The target is an AraC effector-binding domain-containing protein from Mycetocola zhujimingii.

Target sequence: MTVLSPELKPLPPQVVAQVSATAPGLGPENMSPVIGPLFDRLFDDLTSAGVTPGEEALAMYEELDPDTDGAGARAYAAFPVPAATVSALGYTVTEVPGTDLAVTWVHHGVMATIGDVWEALFGWIEANGYTPVGMCREVYLVSEPLPQEEWVTELQQPVVRA

Starting binder: SNNVSIEFVMELLRDLLEEIREAPISEKNREMFIKIAEEMLQRAEDAEGDPEEARKMAYKLFRQYAKLKKRFLEVVEEEAAQ

The two are predicted to dock like this:
């Protein structure tokens, strides 16, 4: 059994261009069909506008209430962009807030297992006296065009002490 | 301003395919790199006849080419060290 050894660190604020879409719920079967097309659309819109997307793509996820929100989850796709970048019809430029403290873990390999890693990370967070705040984040350090077995993803969960 | 044409990216991919085929790496890694590069070349060829799609695809593929070549060279060095 592999024991997680997450890192605790601050996260700086970051200017991104982002788009989002809803999905029936969290989990890779619901998120995978949504997040890929979002990144593709965002990349095309940024480059058509002459904006160079940053190298480290960022995804964020939030759980929604189907009864009040009409959907079970929302996925955000984002690229870092220069601070002077302006919003356009196809994307919003905004600041992903910094945090004083986040629990982070570097995942190697396929995305299909990342949900289990998140569950273990949330268990670690609770067991070690922290409370999650805000949306979880995934930073894709190594991804396409390489096969997923080569991928490297940093999972980031902002926290406060419980 | 974008100075990268789809024809230039296709030439880069063809050159990379030759390098992969000649490299002293395992057959498993060779097959992986060839598959990726050939798929990228096919996407470039599919976009070549439409100027707007060719421009968008050239930028995307050039960025992906840089990542693929970097990983390929890393693997060549890793296997040489074994």
């Amino acid at each position: 059994m592999t024991v997680l050894s997450p890192e605790l660190k601050p996260l700086p604020p970051q200017v991104v261009a982002q788009v989002s879409a809803t999905a029936p719920g969290l989990g890779p079967e619901n998120m995978s069909p949504v997040i890929g097309p979002l990144f593709d659309r965002l990349f095309d819109d940024l480059t058509s506008a002459g904006v160079t997307p940053g190298e480290e793509a960022l995804a964020m996820y939030e759980e929604l209430d189907p009864d009040t929100d009409g959907a079970g989850a929302r996925a955000y796709a984002a690229f870092p962009v220069p601070a002077a970048t302006v919003s356009a019809l196809g994307y919003t430029v905004t600041e992903v807030p910094g945090t004083d403290l986040a629990v982070t873990w570097v995942h190697h390999g396929v995305m299909a297992t990342i949900g289990d890693v998140w569950e273990a990370l949330f268990g670690w967070i609770e067991a070690n006296g922290y409370t999650p705040v805000g949306m979880c984040r995934e930073v894709y350090l190594v991804s396409e065009p390489l096969p997923q077995e080569e991928w490297v993803t940093e999972l980031q969960q902002p926290v406060v002490r419980a | 301003s974008n100075n990268v044409s789809i024809e230039f990216v296709m030439e880069l991919l063809r050159d990379l395919l030759e390098e992969i085929r000649e490299a002293p790496i395992s057959e498993k890694n060779r097959e992986m790199f060839i598959k990726i590069a050939e798929e990228m070349l096919q996407r470039a060829e599919d976009a070549e006849g439409d100027p707007e799609e060719a421009r968008k695809m050239a930028y995307k593929l050039f960025r992906q080419y840089a990542k693929l070549k970097k990983r390929f060279l890393e693997v060549v060095e890793e296997e040489a060290a074994q």

Nothing here was measured in the laboratory: all structures and effects on binding are computed predictions.

## Mutant 1: positions 32 and 36

Two edits in the binder's second helix come together: Met32 to Val and Ile36 to His. Met32 rests against the target's Pro147, and Ile36 against Pro145 and Leu146 of the same loop.

Predicted affinity is far lower, and the starting design remains the incumbent. The model cannot place the mutant reliably, so its contacts are unknown. A shorter side chain and a more polar one may both suit this greasy loop poorly, but their effects cannot be separated.

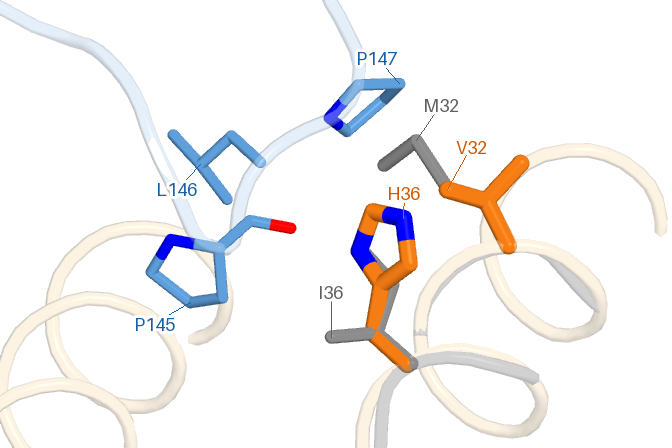
Met32 to Val and Ile36 to His, overlaid on the starting pose near target Pro145, Leu146 and Pro147, with old side chains gray, new ones orange and target residues blue. In every panel, a dashed line is a polar contact in that particular model; a bond that most other predictions lack is treated as absent in the text.

## Mutant 2: position 63

The edit is Arg63 to Ile, in the binder's third helix. The arginine lies against the target's Phe43 and Pro53 and hydrogen bonds to the backbone of Pro53 and Gly54.

This is expected to hurt, and it is dropped. Ile63 keeps only the Phe43 contact, while binder Lys67 loses its salt bridge to target Glu55 and its contact with Pro145. Isoleucine probably falls short because it has neither the reach nor a polar group for the target backbone.

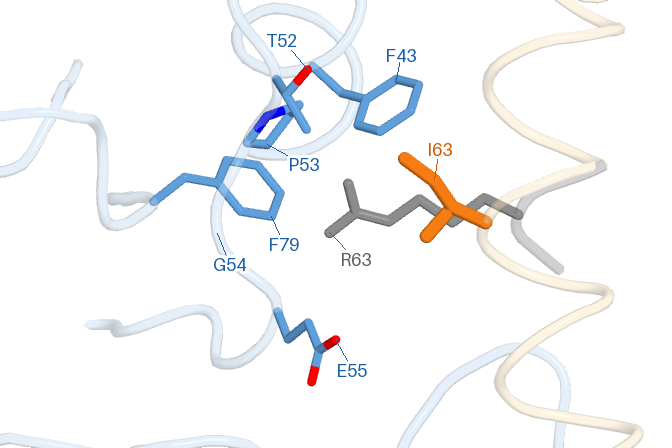
Arg63 to Ile, with target Phe43, Pro53 and Gly54.

## Mutant 3: position 63

Binder Arg63 to Tyr replaces the same arginine, which spans the target's Phe43, Pro53 and Gly54.

Predicted affinity increases greatly, making this mutant the incumbent. Tyr63 touches target Phe43, Pro53, Gly54, Glu55 and Phe79, and hydrogen bonds to the backbone of Gly54 and Glu55. Binder Lys67 trades its Glu55 salt bridge for a hydrogen bond to target Ser143, and binder Leu68 meets target Pro145. Tyrosine likely meets both needs of this site, with a broad ring for the nonpolar surface and a hydroxyl for the backbone.

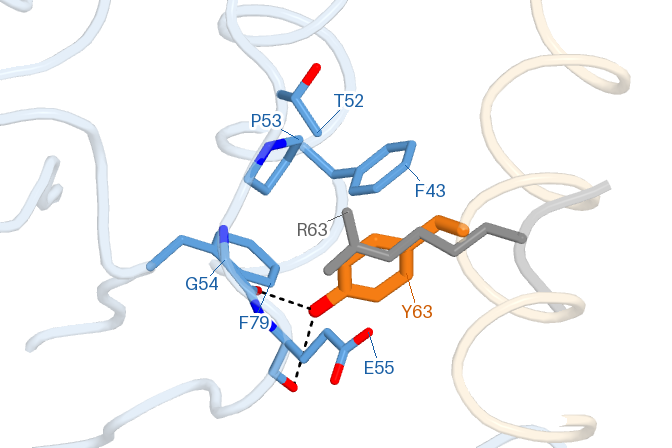
Arg63 to Tyr, with target Phe43, Pro53, Gly54, Glu55 and Phe79.

## Mutant 4: position 68

Binder Leu68, which sits against the target's Pro145, takes the edit Leu68 to Phe.

The change is predicted to destabilize the complex, so leucine stays. Phe68 still touches Pro145 but finds no new partner, and binder Met32 loses contact with target Leu146. The larger ring may disturb the fit around this loop.

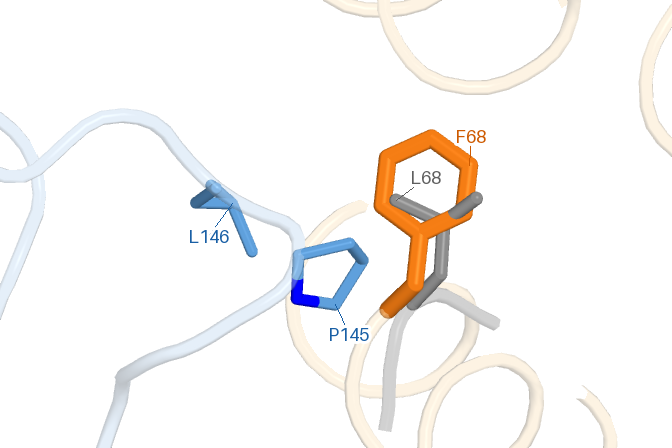
Leu68 to Phe, with target Pro145 and Leu146.

## Mutant 5: position 63

The edit Tyr63 to His changes the binder ring that covers the target's Phe43, Phe79 and the loop from Pro53 to Glu55.

Predicted affinity is lower, and the incumbent stands. His63 touches Phe43 and Pro53 and bonds to the backbone of Pro53 and Gly54, much as arginine does, but misses Phe79 and Glu55. A polar ring alone seems insufficient, and tyrosine's size probably matters.

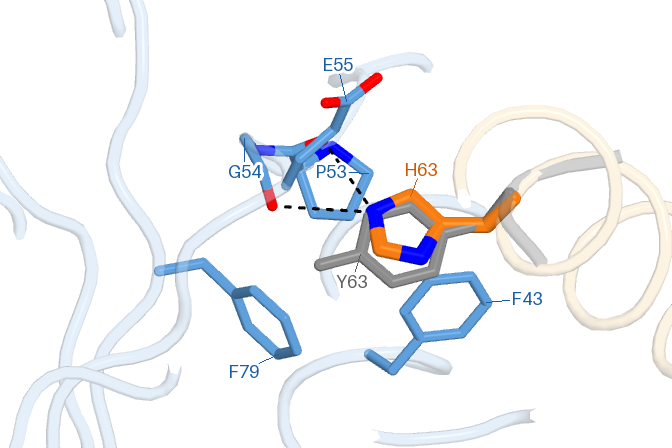
Tyr63 to His, with target Phe43, Pro53, Gly54, Glu55 and Phe79.

## Mutant 6: positions 33 and 40

This mutant combines Phe33 to Tyr and Met40 to Ile in the binder's second helix. Phe33 only grazes the target's Leu146, while Met40 leans on Pro145.

Predicted affinity is essentially unchanged, and neither edit is kept. Tyr33 makes fuller contact with Leu146 and Ile40 still meets Pro145, but binder Met32 slips off Leu146. Either both substitutions are tolerated or their effects cancel.

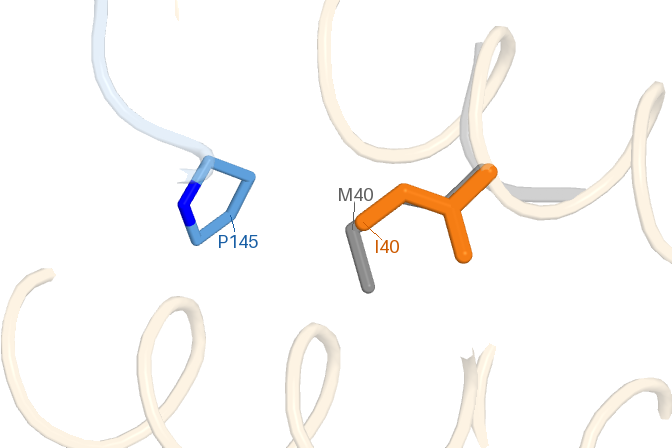
Met40 to Ile, with target Pro145.

## Mutant 7: positions 60 and 71

Two positive charges leave the binder's third helix through Lys60 to Met and Arg71 to Met. Lys60 brushes the target's Phe43, and Arg71 lies along Leu146.

Together they are expected to hurt badly, and both are discarded. The binder shifts, bringing Met60 to target Glu144 and Pro145 and Met71 to Val142. Binder Met32 loses its hold on target Leu146, Pro147 and Glu150. Removing positive charge opposite an acidic surface may contribute, although neither edit can be blamed individually.

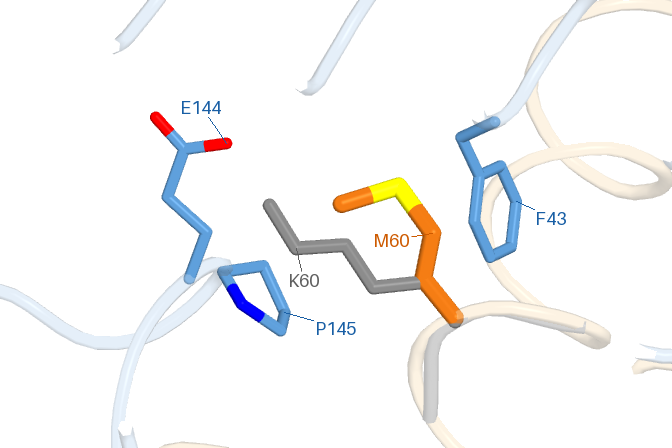
Lys60 to Met, with the old binder overlaid on the new pose, beside target Phe43, Glu144 and Pro145.

## Mutant 8: position 71

Arg71 to Tyr alters the binder side chain that runs along the target's Leu146.

The model predicts no appreciable change in affinity, so arginine stays. Tyr71 keeps Leu146, adds Val142 and hydrogen bonds to Glu150 on the target, while binder Met32 again leaves Leu146. The gains and losses may balance, and a positive charge at 71 appears dispensable when tyrosine takes its place.

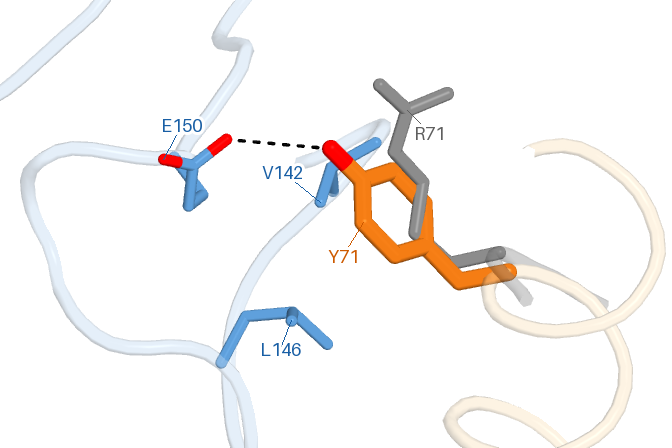
Arg71 to Tyr, with target Val142, Leu146 and Glu150.

## Mutant 9: position 33

The edit is Phe33 to Val, at a binder position in only marginal contact with the target's Leu146.

Predicted affinity decreases, and phenylalanine is retained. Val33 makes no lasting contact with the target. Binder Met32 loses target Leu146, and binder Tyr63 loses target Gly54 and Phe79. These indirect effects suggest that a large ring at 33 supports the binder's own shape, consistent with the mutant carrying Tyr33 holding level.

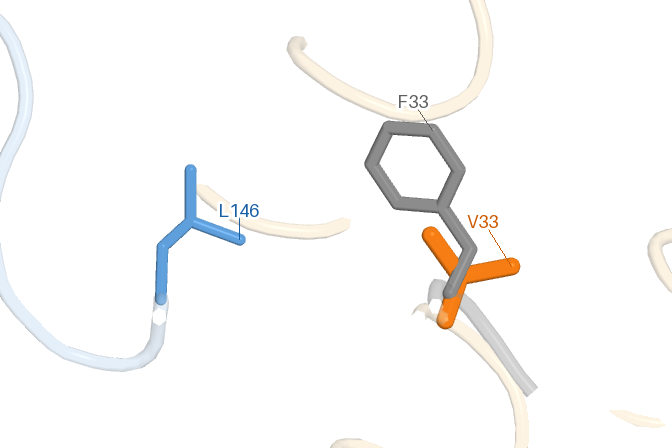
Phe33 to Val, with target Leu146.

## Mutant 10: position 59

Tyr59 to Phe removes the hydroxyl from a binder ring that touches the target's Thr47.

The edit is predicted to be neutral and is not carried forward. Phe59 keeps the Thr47 contact, though binder Tyr63 loses target Phe79. The hydroxyl at 59 apparently contributes little.

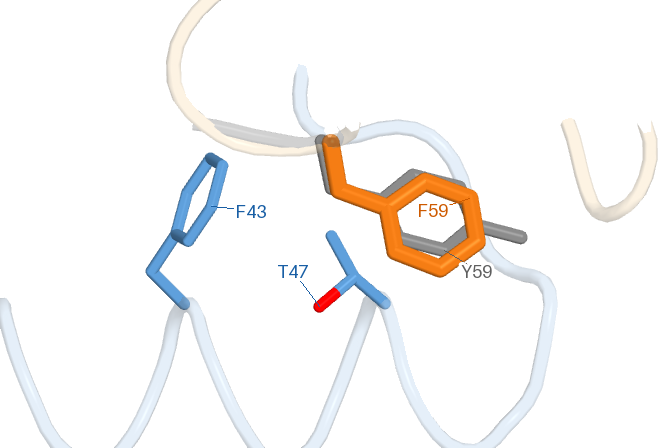
Tyr59 to Phe, with target Phe43 and Thr47.

## Mutant 11: position 36

Ile36 to Leu moves the branch point of the binder side chain that meets the target's Pro145 and Leu146.

This is predicted to destabilize the complex, leaving the incumbent in place. Leu36 touches Leu146 and Pro147 but gives up Pro145, and binder Tyr63 sits less closely against target Gly54 and Glu55. Since the two isomers are similarly hydrophobic, shape is the likely cause.

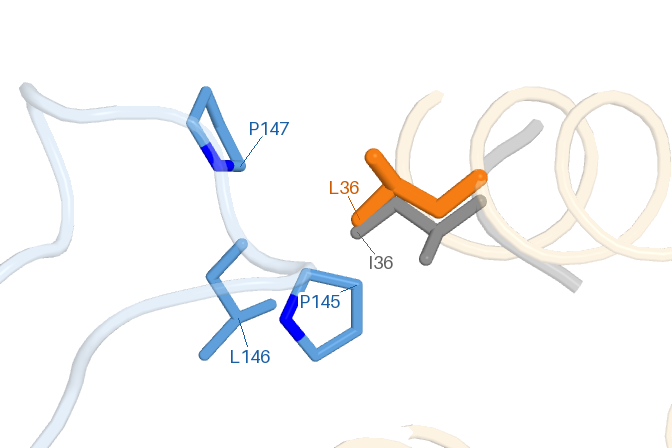
Ile36 to Leu, with target Pro145, Leu146 and Pro147.

## Mutant 12: positions 32 and 63

The binder edits are Met32 to Val and Tyr63 to Gln. Met32 touches the target's Leu146, Pro147 and Glu150, while Tyr63 occupies the site around Phe43, Pro53 and Phe79.

Predicted affinity decreases sharply, and both edits are dropped. No dependable binding geometry emerges. Shrinking side chains at two separate patches plausibly removes too much of the interface, but the share of each is unknown.

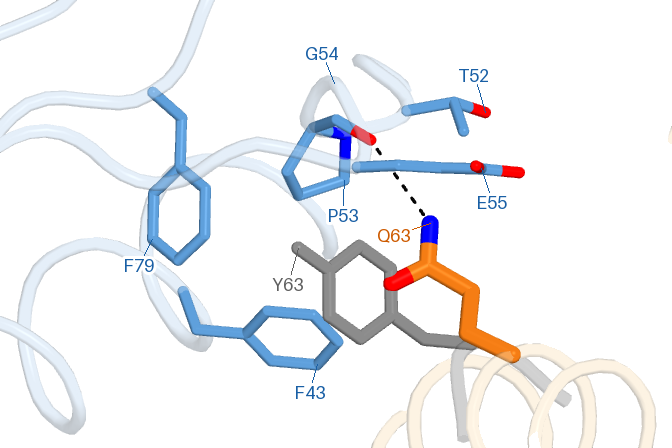
Tyr63 to Gln, with target Phe43, Pro53, Gly54, Glu55 and Phe79.

## Mutant 13: position 36

Ile36 to Val removes one carbon from the binder residue facing the target's Pro145 and Leu146.

The edit is expected to help, and this mutant becomes the incumbent. Val36 touches only Pro145, but binder Leu68 now reaches target Leu146 and binder Arg71 reaches target Val142. A compact nonpolar residue probably lets the loop settle against the third helix while preserving the Pro145 contact that leucine gives up.

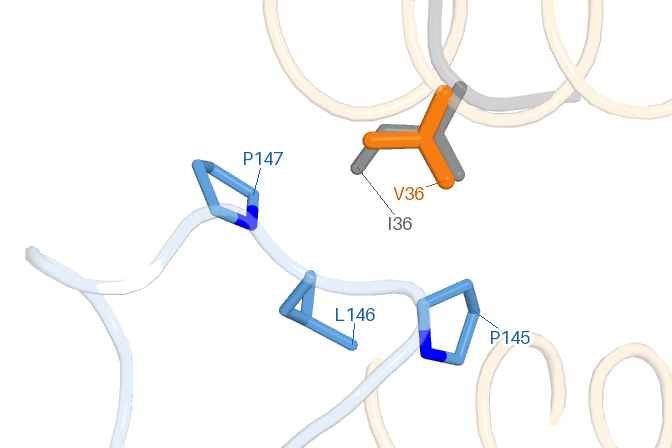
Ile36 to Val, with target Pro145, Leu146 and Pro147.

## Mutant 14: positions 32 and 36

Met32 to Val is paired with Val36 to Ile. Binder Met32 lies across the target's Leu146, Pro147 and Glu150, and binder Val36 touches Pro145.

Predicted affinity is much lower, so the incumbent stays. Ile36 regains Leu146, but Val32 holds no persistent target contact, and binder Lys67 loses its hydrogen bonds to target Ser143 and Glu144. Restoring isoleucine only undoes the previous gain, so the further loss points to Val32, which is probably too short to reach the loop.

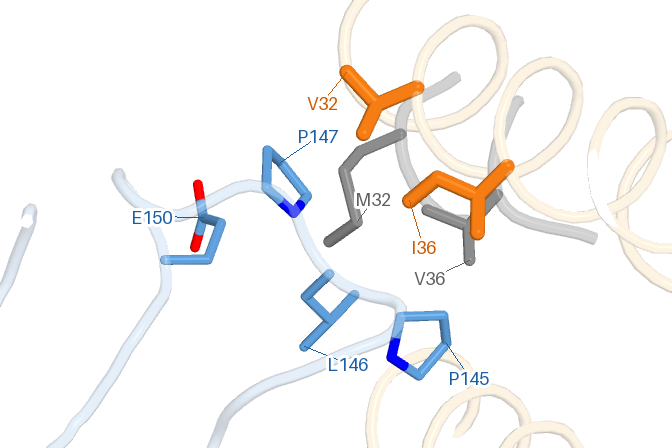
Met32 to Val and Val36 to Ile, with target Pro145, Leu146, Pro147 and Glu150.

## Mutant 15: position 64

Gln64 to Leu puts a nonpolar side chain where the binder's glutamine touches the target's Pro145.

Predicted affinity stays about level, and the edit is not adopted. Leu64 contacts both Glu144 and Pro145, while binder Leu68 loses target Leu146. One contact may simply offset the other.

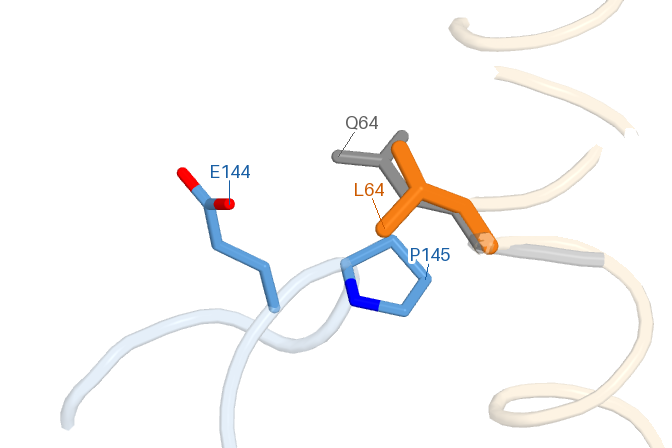
Gln64 to Leu, with target Glu144 and Pro145.

## Mutant 16: positions 59 and 64

This mutant joins Tyr59 to Ile with Gln64 to Leu. Binder Tyr59 touches the target's Thr47, and binder Gln64 touches Pro145.

The pair is predicted to stabilize the complex, and both edits enter the new incumbent. Ile59 reaches target Phe43 as well as Thr47, and Leu64 covers Glu144 and Pro145. The gain comes even though binder Tyr63 loses its contact and hydrogen bond with target Glu55. Because Leu64 alone is neutral, Ile59 seems to make the difference, perhaps by fitting the target helix better than a flat ring. Whether it needs Leu64 is untested.

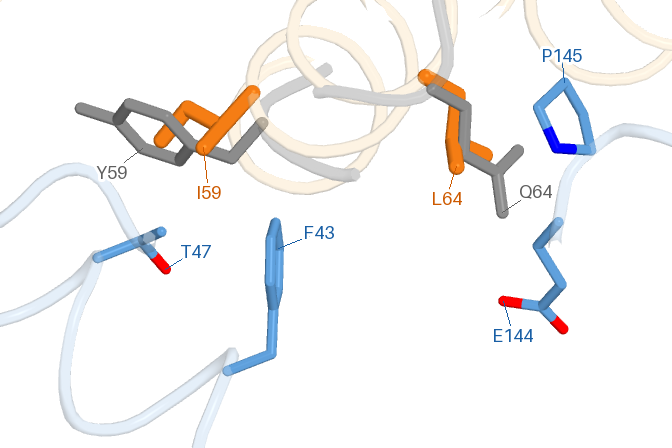
Tyr59 to Ile and Gln64 to Leu, with target Phe43, Thr47, Glu144 and Pro145.

## Mutant 17: position 67

Lys67 to Arg preserves the charge of a binder residue that touches the target's Glu55 and hydrogen bonds to Ser143 and the Glu144 backbone.

This is expected to hurt, and lysine is kept. Arg67 retains both hydrogen bonds and adds one to the Glu55 backbone, while binder Lys60 gains a salt bridge to target Asp40. These contacts do not explain the loss.

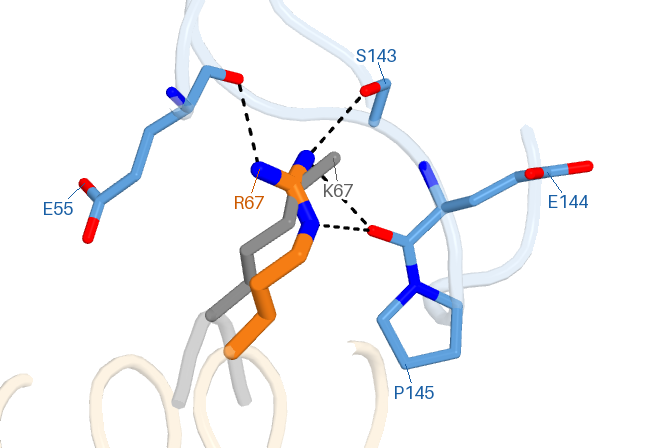
Lys67 to Arg, with target Glu55, Ser143 and Glu144.

## Mutant 18: position 2

Asn2 to Leu changes a loop residue near the binder's amino terminus that has no regular partner on the target.

Predicted affinity is about the same, and the incumbent is unchanged. Leu2 reaches the target's Thr47, but a peripheral contact from a probably flexible end seems to add little.

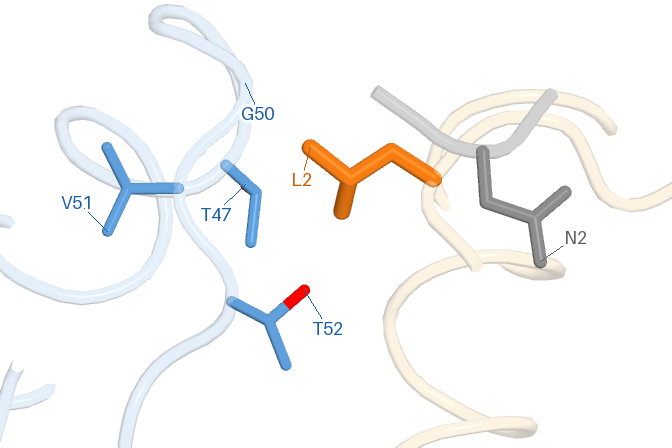
Asn2 to Leu, with target Thr47, Gly50, Val51 and Thr52.

## What this target wants

The best design is mutant 16, carrying Ile36 to Val, Tyr59 to Ile, Arg63 to Tyr and Gln64 to Leu. Its interface is modelled with confidence, and its predicted affinity is far higher than that of the starting design.

Final binder: SNNVSIEFVMELLRDLLEEIREAPISEKNREMFIKVAEEMLQRAEDAEGDPEEARKMAIKLFYLYAKLKKRFLEVVEEEAAQ

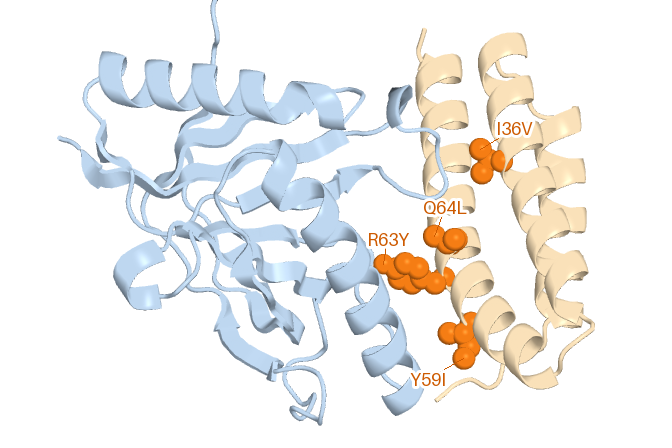
The final complex, with the target pale blue, the binder pale orange and side chains that differ from the start as orange spheres.

At the target patch around Phe43, Thr47 and Pro53, the predictions favor tyrosine at binder position 63, which combines nonpolar contact with a hydrogen bond to the Gly54 backbone. Beside it they favor isoleucine at 59, at least in the company of Leu64.

Around the target loop from Pro145 to Pro147, they favor well-sized nonpolar binder residues: a long methionine at 32, a compact valine at 36 and leucine at 68, apparently supported by an aromatic ring at 33. Binder positions 40, 64 and 71 also line this region but seem more tolerant. Between the patches, lysine is preferred at binder position 67 for bonding to target Ser143 and Glu144, and binder Lys70 forms a salt bridge with target Glu55.

The predictions argue against valine at binder positions 32 or 33, leucine at 36, isoleucine or histidine at 63, arginine at 67, phenylalanine at 68, and replacing both Lys60 and Arg71 with methionine. An added contact is often offset elsewhere, so the model favors side chains that fit while leaving their neighbors well seated.